# Shaping an antibody Fv against a CsbD-like protein

The target is a CsbD-like domain-containing protein from Lipirellula's bacterial family, the Lacipirellulaceae; the sequence used may be one domain of the full protein.

Target sequence: MSWDQIKREWAFVCQRVLLTWGKLSEDDLAFIGGDRARFIDLYEQRYGGGKARAGERIDEFAMRLTSRPQNMDRAACR

The site is mostly helical and mixes charged side chains with hydrophobic patches and exposed loop backbone. The binder is an antibody Fv, numbered sequentially along each chain.

Starting design: VH: EVQLVESGGGLVQPGGSLRLSCAASGFSPFSPTLHWVRQAPGKGLEWVAAIILVRGETYYADSVKGRFTISADTSKNTAYLQMNSLRAEDTAVYYCSRRDTKDNTRVWGQGTLVTVSS VL: DIQMTQSPSSLSASVGDRVTITCRASQDIGILFAWYQQKPGKAPKLLIYSASRLASGVPSRFSGSRSGTDFTLTISSLQPEDFATYYCQQSNINTRTFGQGTKVEIK

Folding the sequences together gives this model.
């Protein structure tokens, strides 16, 4: 998914984030709000390793996301 | 060390107003969300409100919408809960709470008592 | 609002017992769910976040699990310091809702 899609669909994406990164919490997701720069900042604060590495991990995650169908019933994370 | 201190509680008449403060110390500026949670004497926990500090977005429980306003002054590391049109059922200990920036824990203040009574 | 229904409302157990507390959400909340412990006169303490992950400093005798909208807190071997009231919480990124609580008393 693109970062514009992730920001618009953050409620859908947030459970996938929590399942992927155990040191993140729901309050961290509220801070991020689908914003890539904030995601990098929180990731680095929780995992370390510098912003370049954080960006790589987060962009890999974004590339693996499939967008939610536009016309389907919603059962996603809110 | 990380600390939260609530203040501003007291006795107030129904229909009155009160402003609570939550002063934070030892937190990173990246600590993202502050919550208010209340507990009536002998009762369970009730979530009241949240503010997402970096975005200024606010959320309220239905029981307080339109009467309570959460705000923050990030330059002072302080959040506020403005409580208007107070009712007897708003009588509770009010806690503020934030995620710890270094650990997977949650920090709470000691609580401040609000009593709404004639 | 999402309703969280805890059971039981209270229980008594002996040191060393396995204790199980359950919580049901009124709708699908995924893993946006937490368990809290509260002792008399104290602020709540986070035990478990994201349904099954232990908060820092929480003993490994505590565990959480999820089956659909049903969530379970388990204390594998109850200790004297575990008598407390336990609350579940749906922990959405916007709003939160606590269950009514479960009081655990030690015999």
């Amino acid at each position: 998914m693109s970062w514009d899609q992730i920001k618009r669909e953050w409620a859908f994406v947030c459970q996938r984030v929590l399942l992927t990164w155990g040191k993140l919490s729901e309050d961290d997701l509220a801070f991020i709000g689908g914003d890539r720069a904030r995601f990098i900042d929180l990731y680095e604060q929780r995992y370390g390793g510098g912003k370049a590495r954080a960006g790589e991990r987060i962009d890999e995650f974004a590339m693996r996301l499939t967008s939610r169908p536009q016309n389907m019933d919603r059962a996603a994370c809110r | 060390e990380v600390q939260l201190v609530e203040s501003g509680g007291g006795l107030v008449q129904p229909g009155g107003s009160l402003r609570l403060s939550c002063a934070a110390s030892g937190f990173s500026p990246f600590s993202p969300t502050l919550h208010w949670v209340r507990q009536a004497p002998g009762k369970g926990l009730e979530w009241v409100a949240a503010i997402i500090l970096v975005r200024g977005e606010t959320y309220y429980a239905d029981s307080v919408k339109g009467r309570f306003t959460i705000s923050a002054d990030t330059s002072k590391n302080t959040a506020y809960l403005q409580m208007n049109s107070l009712r007897a059922e708003d009588t509770a200990v009010y806690y503020c709470s934030r995620r710890d920036t270094k650990d997977n824990t949650r920090v709470w203040g000691q609580g401040t008592l609000v009593t709404v009574s004639s | 609002d999402i309703q969280m229904t805890q059971s039981p409302s209270s229980l008594s157990a002996s040191v060393g017992d396995r204790v199980t507390i359950t919580c049901r959400a009124s709708q699908d909340i995924g893993i946006l769910f937490a368990w809290y412990q509260q002792k008399p006169g104290k602020a709540p303490k986070l035990l478990i976040y994201s349904a099954s992950r232990l908060a820092s400093g929480v003993p490994s005798r505590f565990s959480g699990s999820r089956s659909g909208t049903d969530f379970t807190l388990t204390i594998s071997s109850l200790q004297p310091e575990d008598f407390a009231t336990y609350y579940c919480q749906q922990s959405n990124i916007n709003t939160r809702t606590f269950g009514q609580g479960t009081k655990v008393e030690i015999k």

All structures and binding effects here are computational predictions, with no experimental measurement behind them.

At the start, the heavy chain faces target D27, F31, Q45 and R46, while the light chain reaches target L18, E26 and the end of the sequence. Each step makes one replacement in the template, the best design so far, and is judged against it.

## CDR-L3 and CDR-H1

Introduce light-chain I93L and what you get is a predicted decline in binding. The isoleucine rests against target E26, L29 and A30, but with leucine the model finds no dependable placement for the complex. Leucine branches farther from the backbone and may fit less well, although an uncertain structure cannot establish that. The template stays as it is.

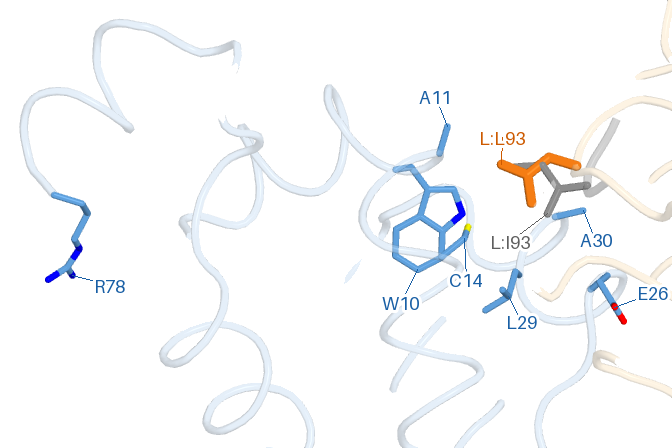
Light-chain I93L near target E26, L29 and A30, with the old side chain in gray, the new one in orange and target residues in blue. The close-ups each come from a single predicted structure, whose polar contacts are dashed; the text goes by what most predictions agree on, which may be fewer bonds.

Per the model, heavy-chain P32D probably leaves recognition of the target about the same. Proline touches target F31, whereas aspartate finds no lasting partner. Heavy-chain R55 and light-chain I93 also give up some packing. These contacts appear dispensable here, but with nothing gained, proline stays.

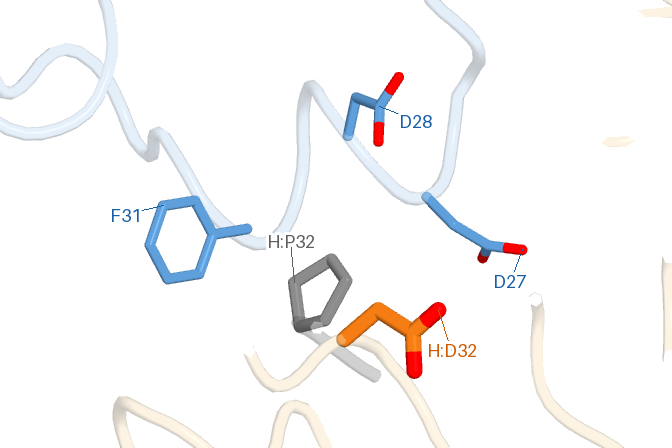
Heavy-chain P32D with target D27, D28 and F31.

In the heavy-chain S28K variant, the predicted bond with the target is far stronger than in the template. Serine hydrogen-bonds to target Q45, yet lysine makes no persistent contact. The gains lie elsewhere in the heavy chain: the F30 backbone now bonds to target Q45, T33 bonds to the target D27 backbone, and I52 meets target F31. Heavy-chain V54 and light-chain N92 lose some packing. The benefit may be indirect, through a reseating of CDR-H1. This variant becomes the template.

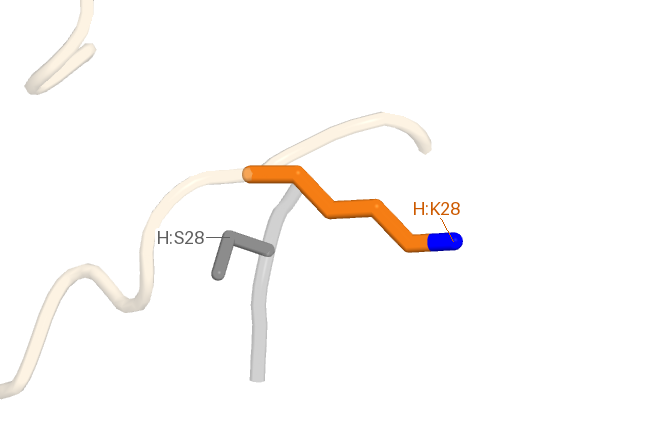
Heavy-chain S28K, with the old binder laid onto the new pose and no target residue near enough to be drawn.

If the binder undergoes heavy-chain T33V, its complex with the target is expected to form more readily. Threonine lies against target D27 and hydrogen-bonds to its backbone. Valine, similar in shape but without a hydroxyl, keeps only the packing, and light-chain hydrogen bonds to target Q15 and L19 also disappear. The contacts do not explain the gain, though a nonpolar group may be cheaper to bury here. T33V is carried forward.

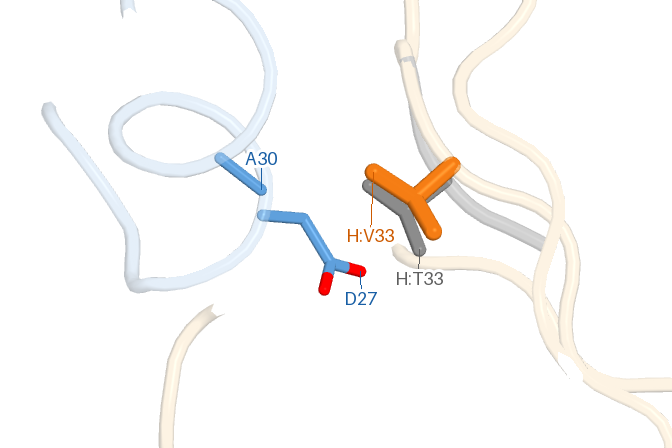
Heavy-chain T33V beside target D27 and A30.

## Around target E26, A30 and F31

Introduce heavy-chain R55D and the computed result is a decline in binding. Arginine sits near target R38, a like charge, and aspartate turns that pairing into a salt bridge. But arginine also hydrogen-bonds to the backbone of target A30 and F31 and leans against F31 and R38. The short aspartate does neither, which suggests that these contacts outweigh the new charge pair. Arginine stays.

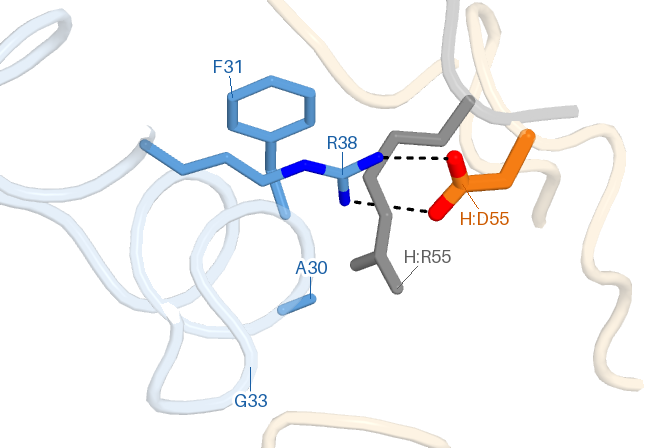
Heavy-chain R55D with target A30, F31 and R38.

Per the model, light-chain S91N probably leaves recognition intact. Serine and asparagine both sit against target E26, and the larger amide adds no hydrogen bond. Either small polar side chain seems acceptable, and the template keeps serine.

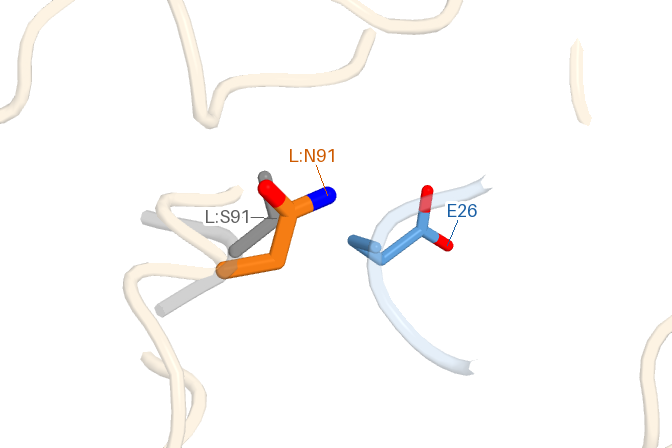
Light-chain S91N next to target E26.

In the heavy-chain I52V variant, the modelled bond with the target is weaker than in the template. Both residues touch target A30 and F31, so the partners alone do not explain the difference. Valine is one carbon smaller and plausibly fills the space over this hydrophobic patch less snugly. Isoleucine is retained.

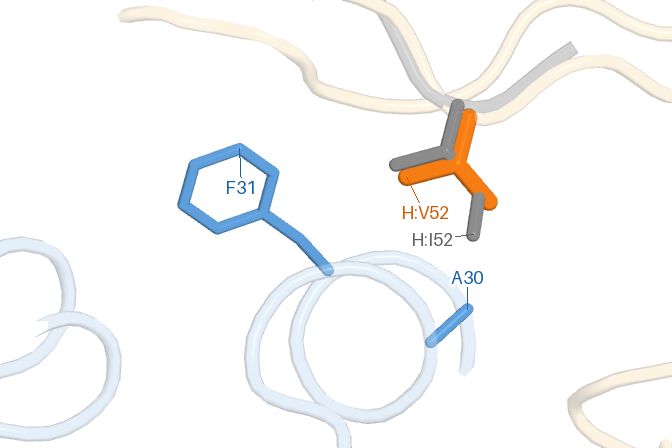
Heavy-chain I52V against target A30 and F31.

If the binder undergoes heavy-chain F30Y, the complex is predicted to form far less readily. Tyrosine keeps phenylalanine's contact with target F31 and its backbone hydrogen bond to target R46, and it also reaches target D41, L42 and Q45. Its hydroxyl gains no hydrogen bond, however, so it may crowd the site or be buried without a partner. The replacement is set aside.

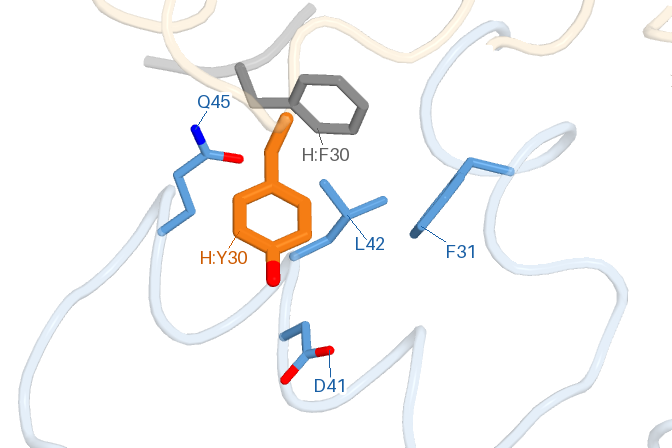
Heavy-chain F30Y among target F31, D41, L42 and Q45.

Introduce heavy-chain P32Y and you get a large predicted decline in binding. Proline in this template touches target D27 and F31. Tyrosine keeps both and adds hydrogen bonds to the side chain and backbone of target D28. Around it, though, the heavy chain rearranges: V54 and T101 gain contacts, while F30 loses its bond to target R46, and I52 and R55 lose contacts with target F31. Since the smaller aspartate is tolerated in the starting design, bulk is the likely problem. Proline remains.

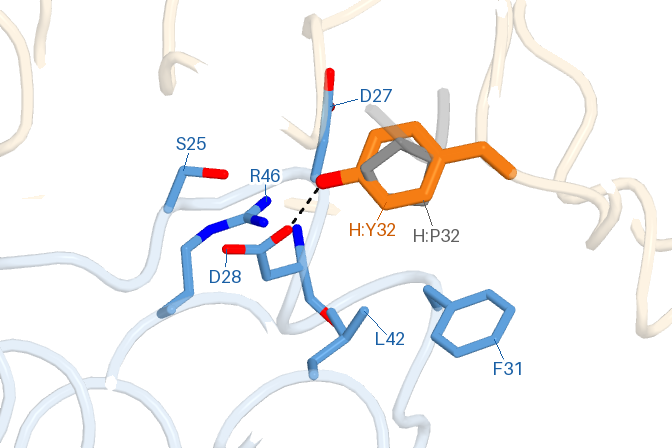
Heavy-chain P32Y with target D27, D28, F31 and R46.

Per the model, heavy-chain F30N probably impairs recognition severely. Phenylalanine's packing with target F31 and its backbone bond to target R46 both vanish, and asparagine holds nothing in their place. Together with the tyrosine result, this suggests a spot suited to a nonpolar ring of just phenylalanine's size. The template is unchanged.

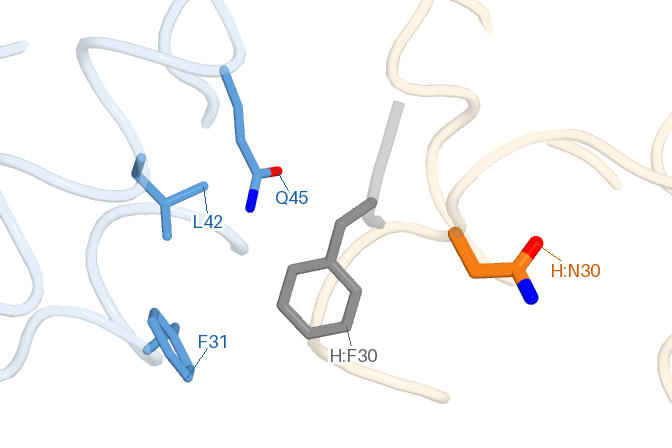
Heavy-chain F30N near target F31, L42 and Q45.

## CDR-H3 and CDR-L3

In the heavy-chain T101S variant, the bond with the target is computed to be stronger than in the template. Threonine simply rests against target R46, whereas serine hydrogen-bonds to it. Removing the methyl group may free the hydroxyl to turn toward the arginine. The light-chain I29 backbone also regains a hydrogen bond to target Q15. T101S joins the template.

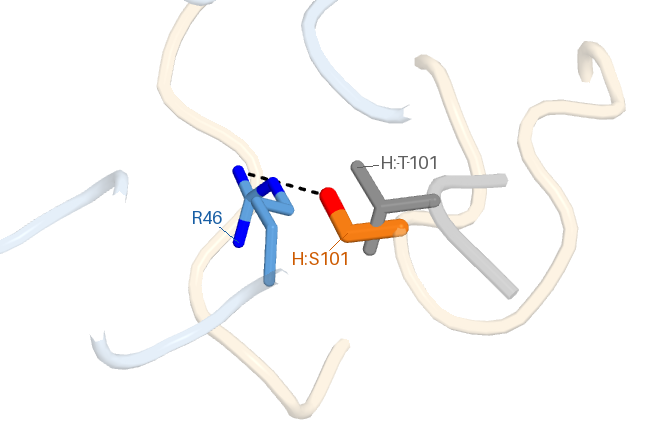
Heavy-chain T101S beside target R46.

If the binder undergoes light-chain N92D, the complex is expected to form much less readily. Asparagine lies against target A76 and C77 and hydrogen-bonds to their backbone, while aspartate retains only a contact with A76. Light-chain S91 gains a hydrogen bond to target E26, but heavy-chain R106 loses its salt bridge to that residue, and light-chain I29 and I93 lose contacts too. A carboxylate cannot donate hydrogen bonds as an amide does, which probably accounts for much of the cost. Asparagine is kept.

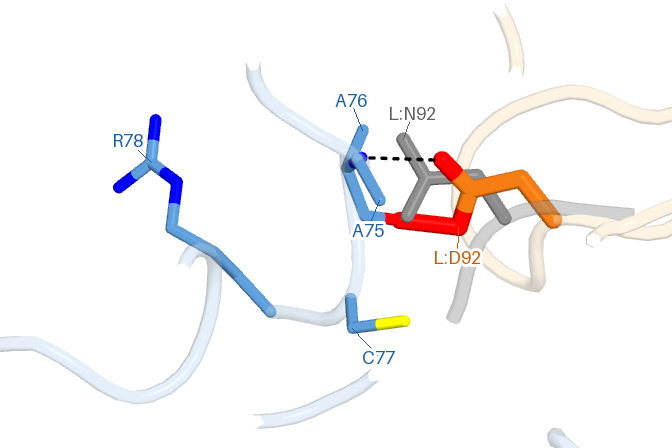
Light-chain N92D with target A76, C77 and R78.

Introduce light-chain N94L and the model shows essentially no shift in binding. Asparagine hydrogen-bonds to the backbone of target R78, while leucine forms no stable contact. A bond to the last residue of the sequence, which is likely to be mobile, may be worth little. The replacement is not adopted.

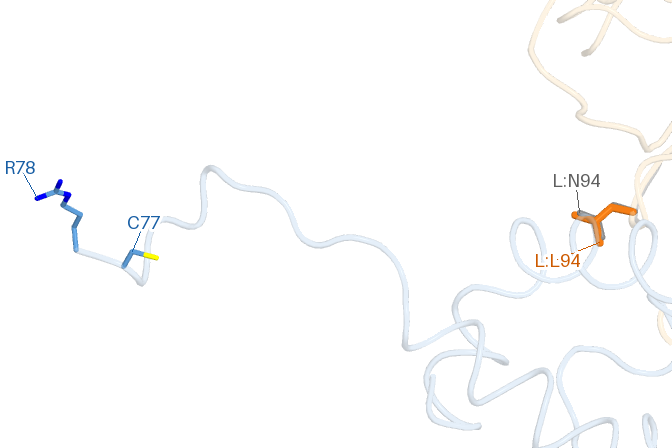
Light-chain N94L near target C77 and R78.

Per the model, heavy-chain N104P probably impairs recognition greatly. Asparagine hydrogen-bonds to the backbone of target K23, and proline only grazes target G22 and K23. Heavy-chain R99 takes up a bond to the K23 backbone, but heavy-chain F30, I52 and R55 lose some of their hold on target Q45 and F31. Proline cannot donate a hydrogen bond and restricts the backbone, so it may distort CDR-H3 and shift the neighboring loops. The template keeps asparagine.

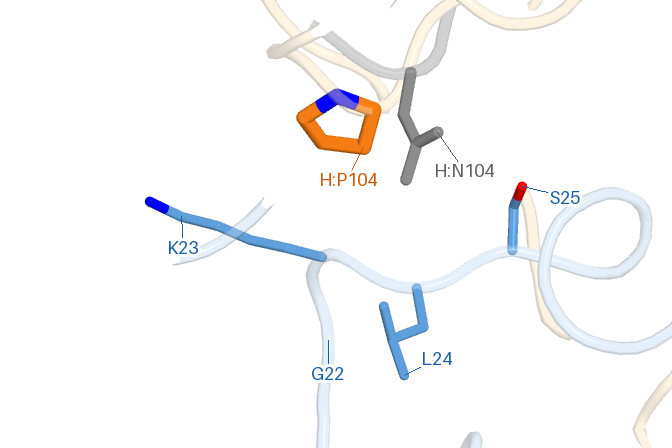
Heavy-chain N104P beside target G22, K23 and L24.

In the light-chain I93N variant, the predicted bond with the target is about as strong as in the template. Isoleucine here nestles among target C14, L29, A30 and C77. Asparagine gives up that packing and forms a backbone-to-backbone hydrogen bond with target A76, while light-chain L32 and N92 gain contact with target A75. This alternative arrangement may offset the loss. Hydrophobicity alone therefore does not explain the position, since leucine fares worse in the starting design. Isoleucine stays.

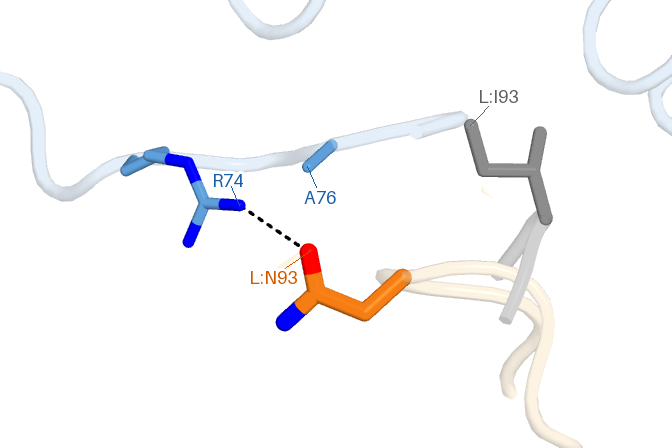
Light-chain I93N near target R74 and A76, with the old binder laid onto the new pose.

## The whole interface

The best design carries heavy-chain S28K, T33V and T101S, with the light chain unchanged. It is predicted to bind far better than the starting design, and its interface is modelled with confidence.

Final design: VH: EVQLVESGGGLVQPGGSLRLSCAASGFKPFSPVLHWVRQAPGKGLEWVAAIILVRGETYYADSVKGRFTISADTSKNTAYLQMNSLRAEDTAVYYCSRRDSKDNTRVWGQGTLVTVSS VL: DIQMTQSPSSLSASVGDRVTITCRASQDIGILFAWYQQKPGKAPKLLIYSASRLASGVPSRFSGSRSGTDFTLTISSLQPEDFATYYCQQSNINTRTFGQGTKVEIK

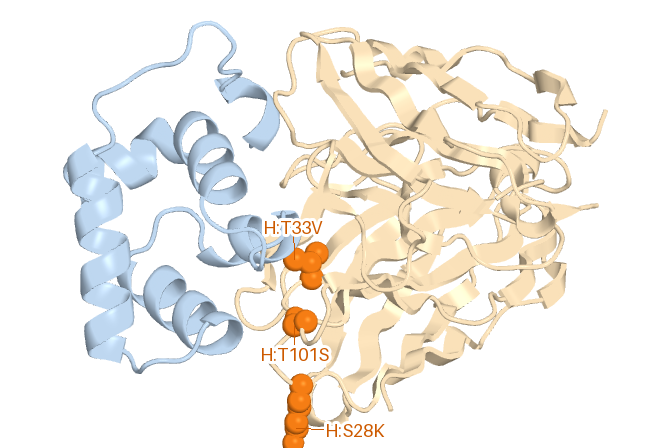
The final complex, with the target in pale blue, the binder in pale orange and the side chains that differ from the start as orange spheres.

The predictions favor close-fitting cover over target A30 and F31: phenylalanine at heavy-chain 30, isoleucine at 52 and arginine at 55, which also bonds to the target backbone. In the heavy chain they also favor valine at 33 against target D27, serine at 101 toward target R46, and lysine at 28, apparently for an indirect effect. Asparagines at heavy-chain 104 and light-chain 92 suit the backbone of target K23 and of target A76 and C77, respectively.

Acidic target E26 and D27 are met by heavy-chain H35, R99 and R106 and light-chain R96, while light-chain I31 and L32 cover the patch around target L18. These residues are never replaced, so their individual worth is untested. Light-chain 91 and 94 tolerate the replacements tried, and light-chain 93 accepts isoleucine or asparagine.

The predictions disfavor tyrosine at heavy-chain 30 or 32, smaller side chains at heavy-chain 30 or 52, proline at heavy-chain 104 and, less certainly, leucine at light-chain 93. They also disfavor aspartate at heavy-chain 55 or light-chain 92, where it displaces a hydrogen-bond donor to the target backbone, a loss that even a new salt bridge at heavy-chain 55 does not repay.